User: The target is the transcriptional repressor protein KorC from Burkholderiaceae, and the binder is a 71-residue minibinder.

Target sequence: MSYHIEIRATCLRSAEDGWEQPSGAEIQEVIRRTGLPGRAVARYLGLSEYGGRQVRRWISEDAAIPYSAWALLCDRAGLGCIWRPAADQAGPDSLP

Starting binder: PSEKEMLLEYKKDWKESLIDLKNILKKSKEKYKKTGEEKYKKRAERFKILVSALKEMIERTENKIKEVKAQ

Computed backbone of the complex, before any changes:
Amino acid sequence: MSYHIEIRATCLRSAEDGWEQPSGAEIQEVIRRTGLPGRAVARYLGLSEYGGRQVRRWISEDAAIPYSAWALLCDRAGLGCIWRPAADQAGPDSLP
Amino acid sequence: PSEKEMLLEYKKDWKESLIDLKNILKKSKEKYKKTGEEKYKKRAERFKILVSALKEMIERTENKIKEVKAQ
């Protein structure tokens, strides 16, 4: 049996549509779904070689995750391109 | 790097992440005990789930490594 944390829909909005900061738990769960551990996440996001520390700070809630970093992680995790309006998120793989 | 090398590095990195999550869980429990604030109890509950989920991810990674070595 697998465990997981629900990702609130309010964290999956575009930045102009009332996006809410994810919790550290939501950030860790999205990271787990990407399949990229902390240092690989930092490289994926283009952070410095010490970017793993920044990722840990997001998870511990010592720092707020920037929208752009969160959006890239959501995309990699299979939650969609949250920066796009809902109509644009209906790409080819969402059509029957 | 080869699939095997990537999986080994990811396993090591995930294990380090597991230590970090356990520390967050411990600190959340301590803050709840000290302050009584419900947000810390909820945080501890969520991180307990995340610790379990990460342990499962590590096990899956170990199984994938065994499959690659067997070939």

Where do they meet?

Reply: Two binder helices lie across KorC's helices and loops. The first covers the target's Gly35 to Ala40 stretch and reaches Arg56 and Ile59. The second meets target Tyr3 and Ile5, the helix from Gly24 to Arg32, and Ile59 to Glu61. All structures and changes in binding described here are computed, not measured.

User: Each variant is compared with the best design so far, the template. What does changing binder phenylalanine 47 to tyrosine do?

Reply: Predicted affinity falls sharply. Phe47 rests against target Gly24, Ala25 and Ile59, and the variant has no reliable placement. This largely nonpolar patch may have little room for an added hydroxyl.

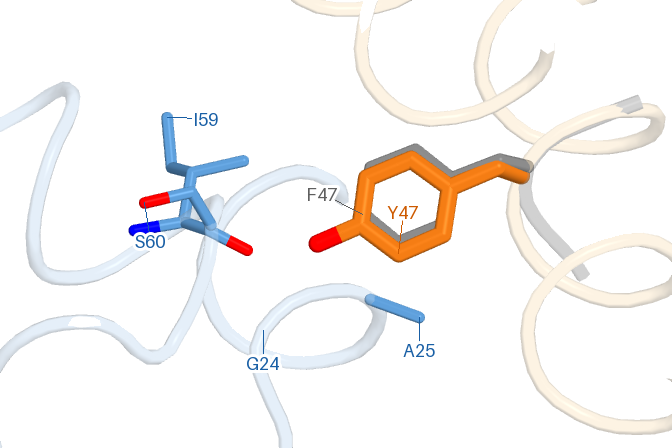
Phenylalanine 47 (gray) to tyrosine (orange), overlaid on the template pose, with target Gly24, Ala25 and Ile59 in blue. Each close-up shows one of several predicted models, with close polar atoms joined by dashes; a bond that most other predictions lack is treated as absent in the text.

User: And phenylalanine 47 to arginine?

Reply: It is predicted to be strongly deleterious, and no convincing complex forms. A flexible, charged chain is probably a poor substitute for a flat hydrophobic ring on that patch.

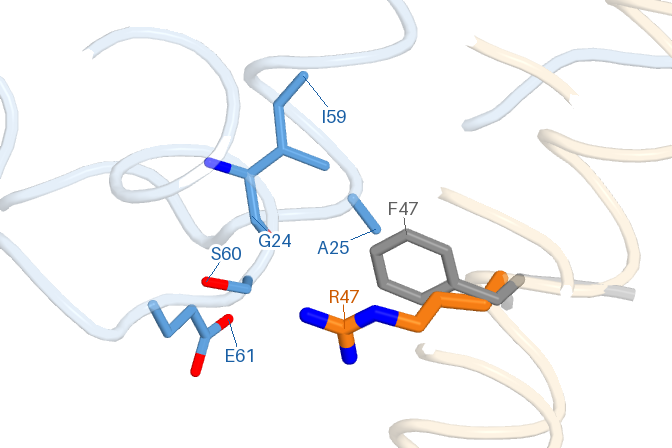
Phenylalanine 47 to arginine, overlaid near target Gly24, Ala25, Ile59 and Glu61.

User: What about phenylalanine 47 to isoleucine?

Reply: Predicted affinity again drops steeply, with the binder's position uncertain. Isoleucine is hydrophobic but shorter and branched, which suggests that the ring's shape and reach matter too.

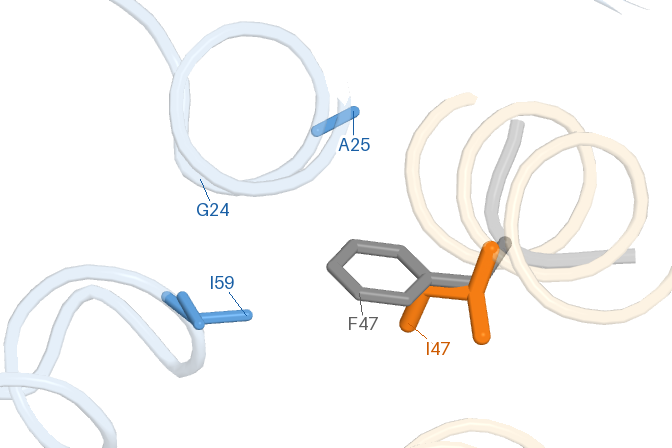
Phenylalanine 47 to isoleucine, overlaid near target Gly24, Ala25 and Ile59.

User: How does aspartate 13 to tryptophan fare, together with leucine 50 to valine?

Reply: The pair is predicted to be very damaging. In the template, Asp13 makes a salt bridge with target Arg39 and a hydrogen bond to its backbone, while Leu50 nestles among target Ile5, Ala25, Gln28 and Glu29. The variant finds no dependable fit. The lost charge, the shorter side chain at 50, or both could be responsible.

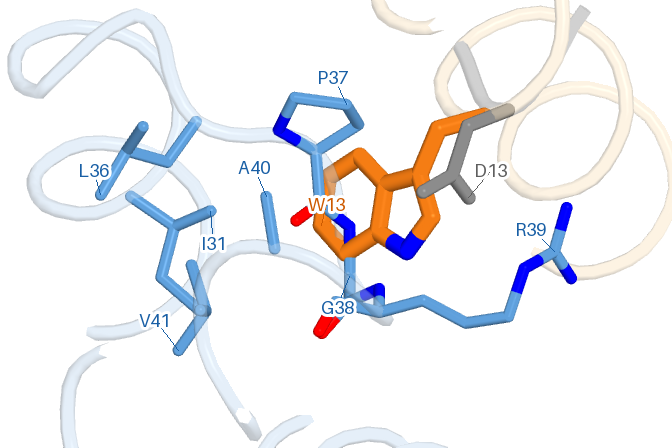
Aspartate 13 to tryptophan, overlaid near target Pro37, Gly38 and Arg39.

User: What happens with arginine 46 to aspartate?

Reply: Predicted affinity rises greatly, and this variant becomes the template. Both side chains touch target Ile5 and Ala25, so local contacts do not explain the gain. Elsewhere, binder Asp13 adds a hydrogen bond to the backbone of target Gly38. A less positive binder may also suit this arginine-rich site.

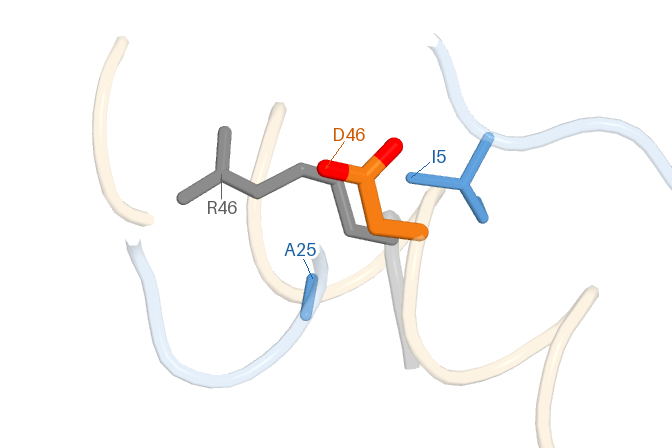
Arginine 46 to aspartate beside target Ile5 and Ala25.

User: And aspartate 13 to glutamine with tryptophan 14 to valine?

Reply: Together they are predicted to be highly deleterious. Asp13 holds the backbone of target Gly38 and Arg39, and Trp14 covers target Leu36 and Pro37, but the variant cannot be placed reliably. Glutamine removes the charge and valine offers far less surface, though their effects cannot be separated.

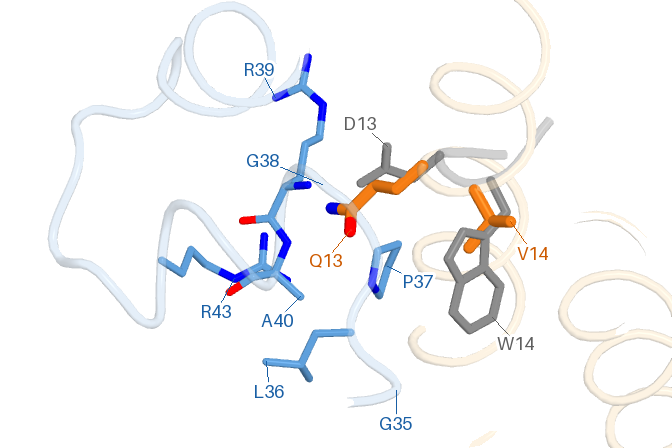
Aspartate 13 to glutamine and tryptophan 14 to valine, overlaid along target Gly35 to Ala40.

User: What does phenylalanine 47 to tyrosine do now that Asp46 is present?

Reply: Predicted affinity still falls a long way. This time Tyr47 is modelled against target Ala25 and Ile59, hydrogen bonding to their backbones and that of Gly24. Those bonds may not repay the cost of stripping water from the hydroxyl and fitting it in.

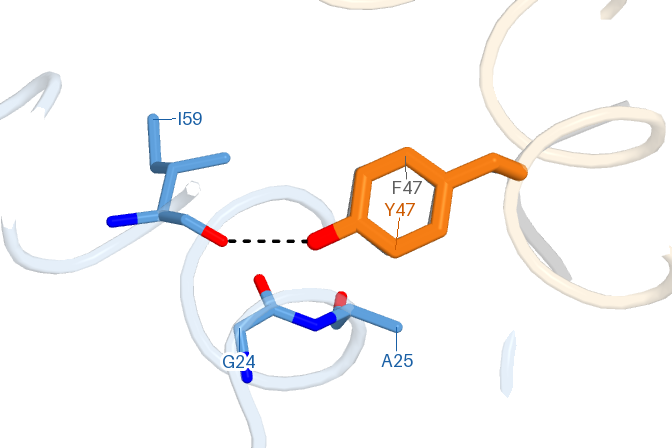
Phenylalanine 47 to tyrosine among target Gly24, Ala25 and Ile59.

User: What about the binder's isoleucine 24 to valine plus arginine 43 to methionine?

Reply: This variant is predicted to be severely damaging. Binder Ile24 lies against target Ile59 and Ser60, while binder Arg43 bonds to the Ser60 backbone and pairs with target Glu61. No clear arrangement emerges after the change. Valine has less reach and methionine cannot form the salt bridge, so either could loosen this end of the interface.

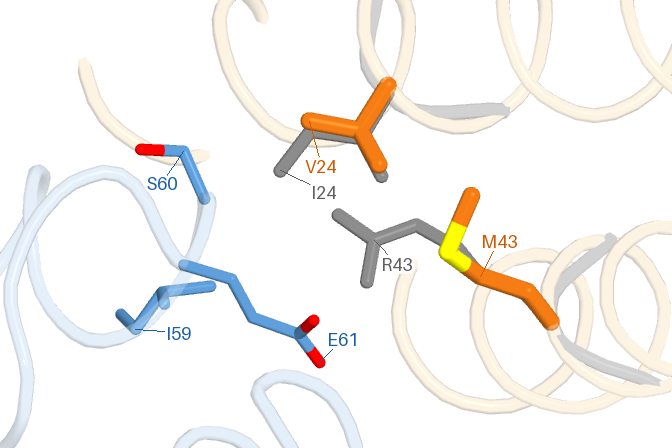
Arginine 43 to methionine and isoleucine 24 to valine, overlaid near target Ile59, Ser60 and Glu61.

User: And glutamate 9 to serine?

Reply: Predicted affinity falls heavily, and the binding geometry is unresolved. Glu9 has no consistent target contact in this template, so contacts give no explanation. Its charge may help attract nearby target arginines.

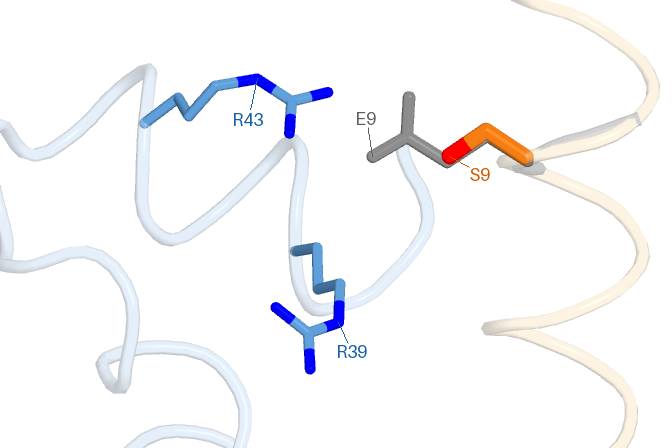
Glutamate 9 to serine, overlaid near target Arg39 and Arg43.

User: How does leucine 21 to histidine fare?

Reply: The substitution is predicted to be strongly deleterious. Leu21 leans on target Gln28, whereas the histidine variant has no trustworthy placement. A rigid ring may fit this space poorly.

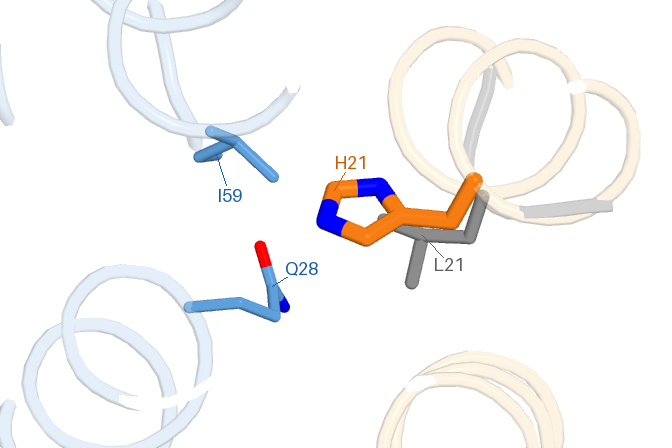
Leucine 21 to histidine, overlaid near target Gln28 and Ile59.

User: What about leucine 54 to threonine?

Reply: It is predicted to be beneficial, so Thr54 joins Asp46 in the template. Leu54 has no regular target partner, and threonine only grazes target Gln28, so the benefit may be indirect. Binder Trp14 gains contact with target Arg32. However, binder Asp13 loses its bond to target Gly38 and binder Lys12 approaches the similarly charged target Arg39, leaving the cause unclear.

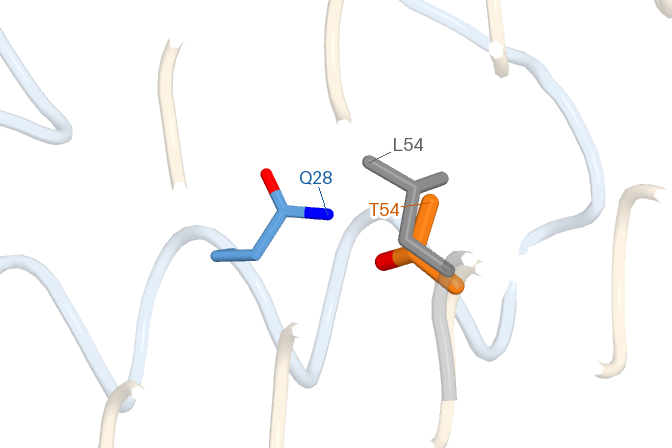
Leucine 54 to threonine beside target Gln28.

User: What happens with tyrosine 10 to glutamine and leucine 21 to tyrosine?

Reply: Predicted affinity drops sharply, without a credible bound arrangement. Glutamine removes the ring that covers target Leu36, Pro37 and Ala40, while Tyr21 may crowd target Gln28. Neither substitution can be blamed alone.

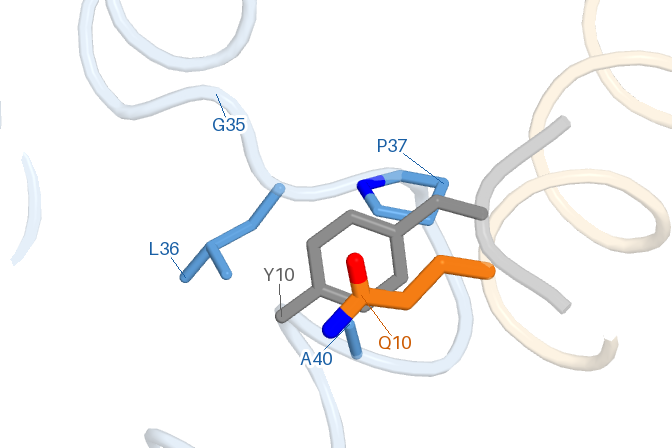
Tyrosine 10 to glutamine near target Leu36, Pro37 and Ala40.

User: And tyrosine 10 to phenylalanine on its own?

Reply: Predicted affinity falls, though less severely. Phenylalanine keeps the contacts with target Leu36, Pro37 and Ala40, but binder Trp14 loses touch with target Arg32. The hydroxyl has no evident bonding partner, so it may help position the helix indirectly.

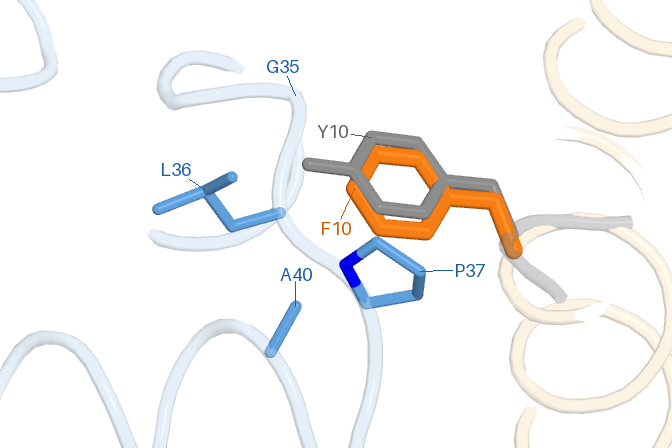
Tyrosine 10 to phenylalanine near target Leu36, Pro37 and Ala40.

User: What about glutamate 9 to isoleucine with tyrosine 10 to lysine?

Reply: The combination is predicted to be very damaging. In the current template Glu9 forms a salt bridge with target Arg43, while Ile9 makes no lasting contact. Lys10 keeps only target Pro37 of tyrosine's three partners. Lost packing and a more positive helix facing target arginines could both contribute.

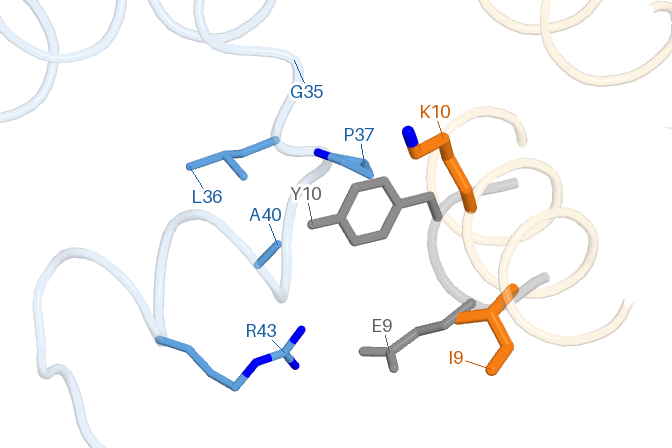
Tyrosine 10 to lysine and glutamate 9 to isoleucine near target Pro37, Ala40 and Arg43.

User: How do the binder's tryptophan 14 to leucine and arginine 43 to asparagine fare?

Reply: Predicted affinity falls steeply, and the complex is poorly defined. Trp14 spans target Arg32, Gly35, Leu36 and Pro37, probably more than leucine can cover. Asparagine lacks the length and charge that binder Arg43 brings to target Ser60 and Glu61. Either loss might account for the result.

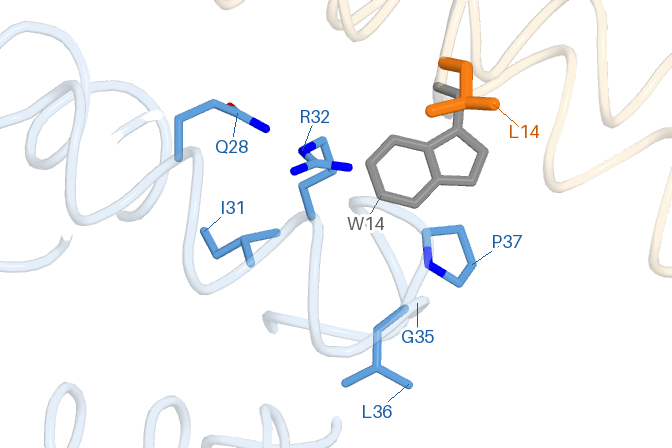
Tryptophan 14 to leucine near target Arg32, Gly35, Leu36 and Pro37.

User: And aspartate 20 to alanine?

Reply: It is predicted to be deleterious. Asp20 lies against target Arg56 in a salt bridge, whereas alanine scarcely reaches it. Binder Trp14 also loses target Arg32. These losses apparently outweigh any relief as binder Lys12 parts from target Arg39.

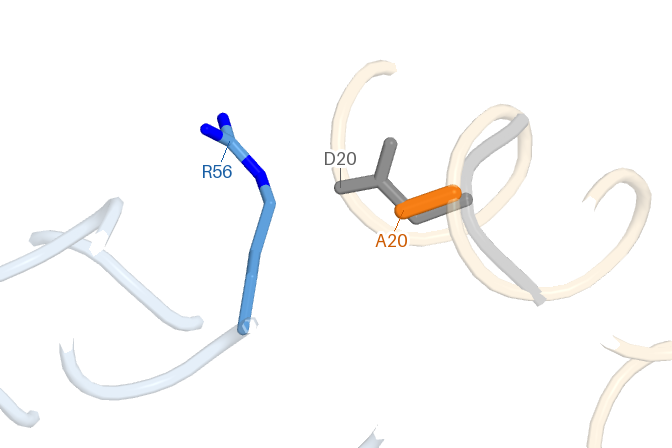
Aspartate 20 to alanine beside target Arg56.

User: What happens with leucine 21 to asparagine and serine 52 to leucine?

Reply: Predicted affinity rises, and both substitutions enter the template. Asn21 hydrogen bonds to target Gln28, where leucine only made packing contact. Leu52, like serine, touches target Tyr3 but offers more hydrophobic surface, and binder Ala53 now meets that ring too. Binder Arg60 also moves clear of target Arg32, while some packing against target Arg56 and Ser60 is lost. Either substitution, or both, could supply the gain.

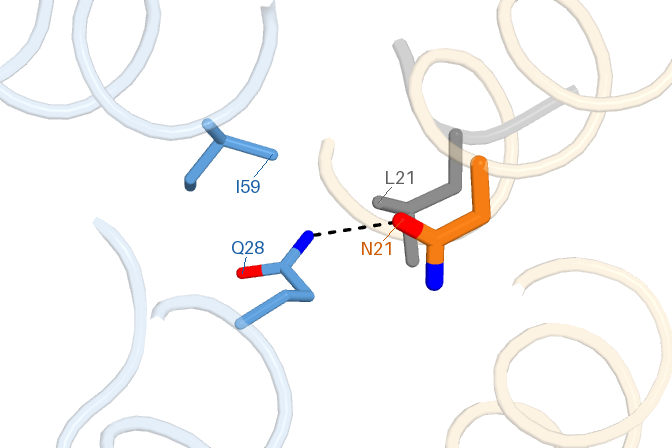
Leucine 21 to asparagine near target Gln28 and Ile59.

User: What about aspartate 13 to lysine with aspartate 20 to leucine?

Reply: The pair is predicted to be highly damaging. The salt bridges to target Arg39 and Arg56 disappear, leaving Lys13 touching only target Pro37 and Leu20 against target Arg56 and Ile59. The binder shifts, its Glu9 losing target Arg39 and Arg43 and its Tyr10 losing target Ala40. Lysine plausibly repels Arg39, though its effect is not isolated.

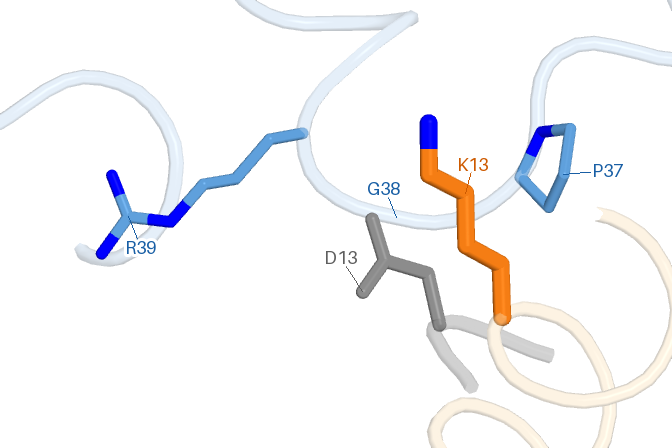
Aspartate 13 to lysine near target Pro37, Gly38 and Arg39.

User: Which design ranks highest overall?

Reply: The template carrying Asn21, Asp46, Leu52 and Thr54, whose predicted affinity is far above that of the starting binder.

Its sequence: PSEKEMLLEYKKDWKESLIDNKNILKKSKEKYKKTGEEKYKKRAEDFKILVLATKEMIERTENKIKEVKAQ

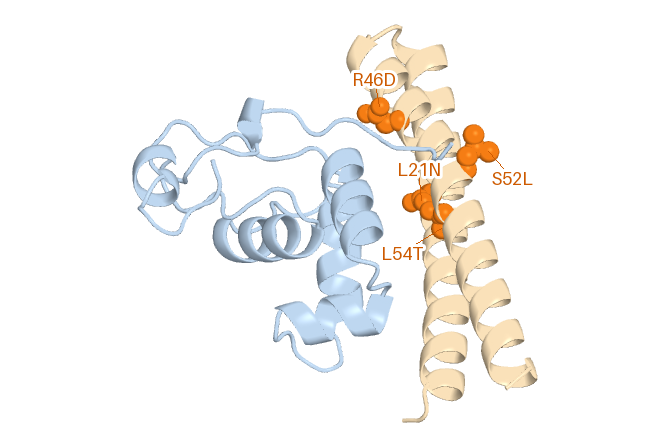
The whole final complex, with the target pale blue, the binder pale orange and side chains that differ from the start as orange spheres.

User: What does this target want from a binder?

Reply: The predictions favor a hydrophobic center bordered by complementary charges. On the second helix, that means phenylalanine at 47 against target Gly24, Ala25 and Ile59, with Leu50 alongside. On the first, Tyr10 and Trp14 cover the loop around target Pro37, while acidic residues at 9, 13 and 20 face target Arg43, Arg39 and Arg56 respectively. The binder's own Arg43 pairs with target Glu61. Support for binder positions 13, 14, 43 and 50 comes only from contacts and paired substitutions.

The predictions also favor aspartate at 46, threonine at 54, and asparagine at 21 together with leucine at 52. They argue against replacing Phe47, even with tyrosine, placing a ring at 21, shrinking the first helix's aromatic residues, or removing its negative charges opposite the target's arginines.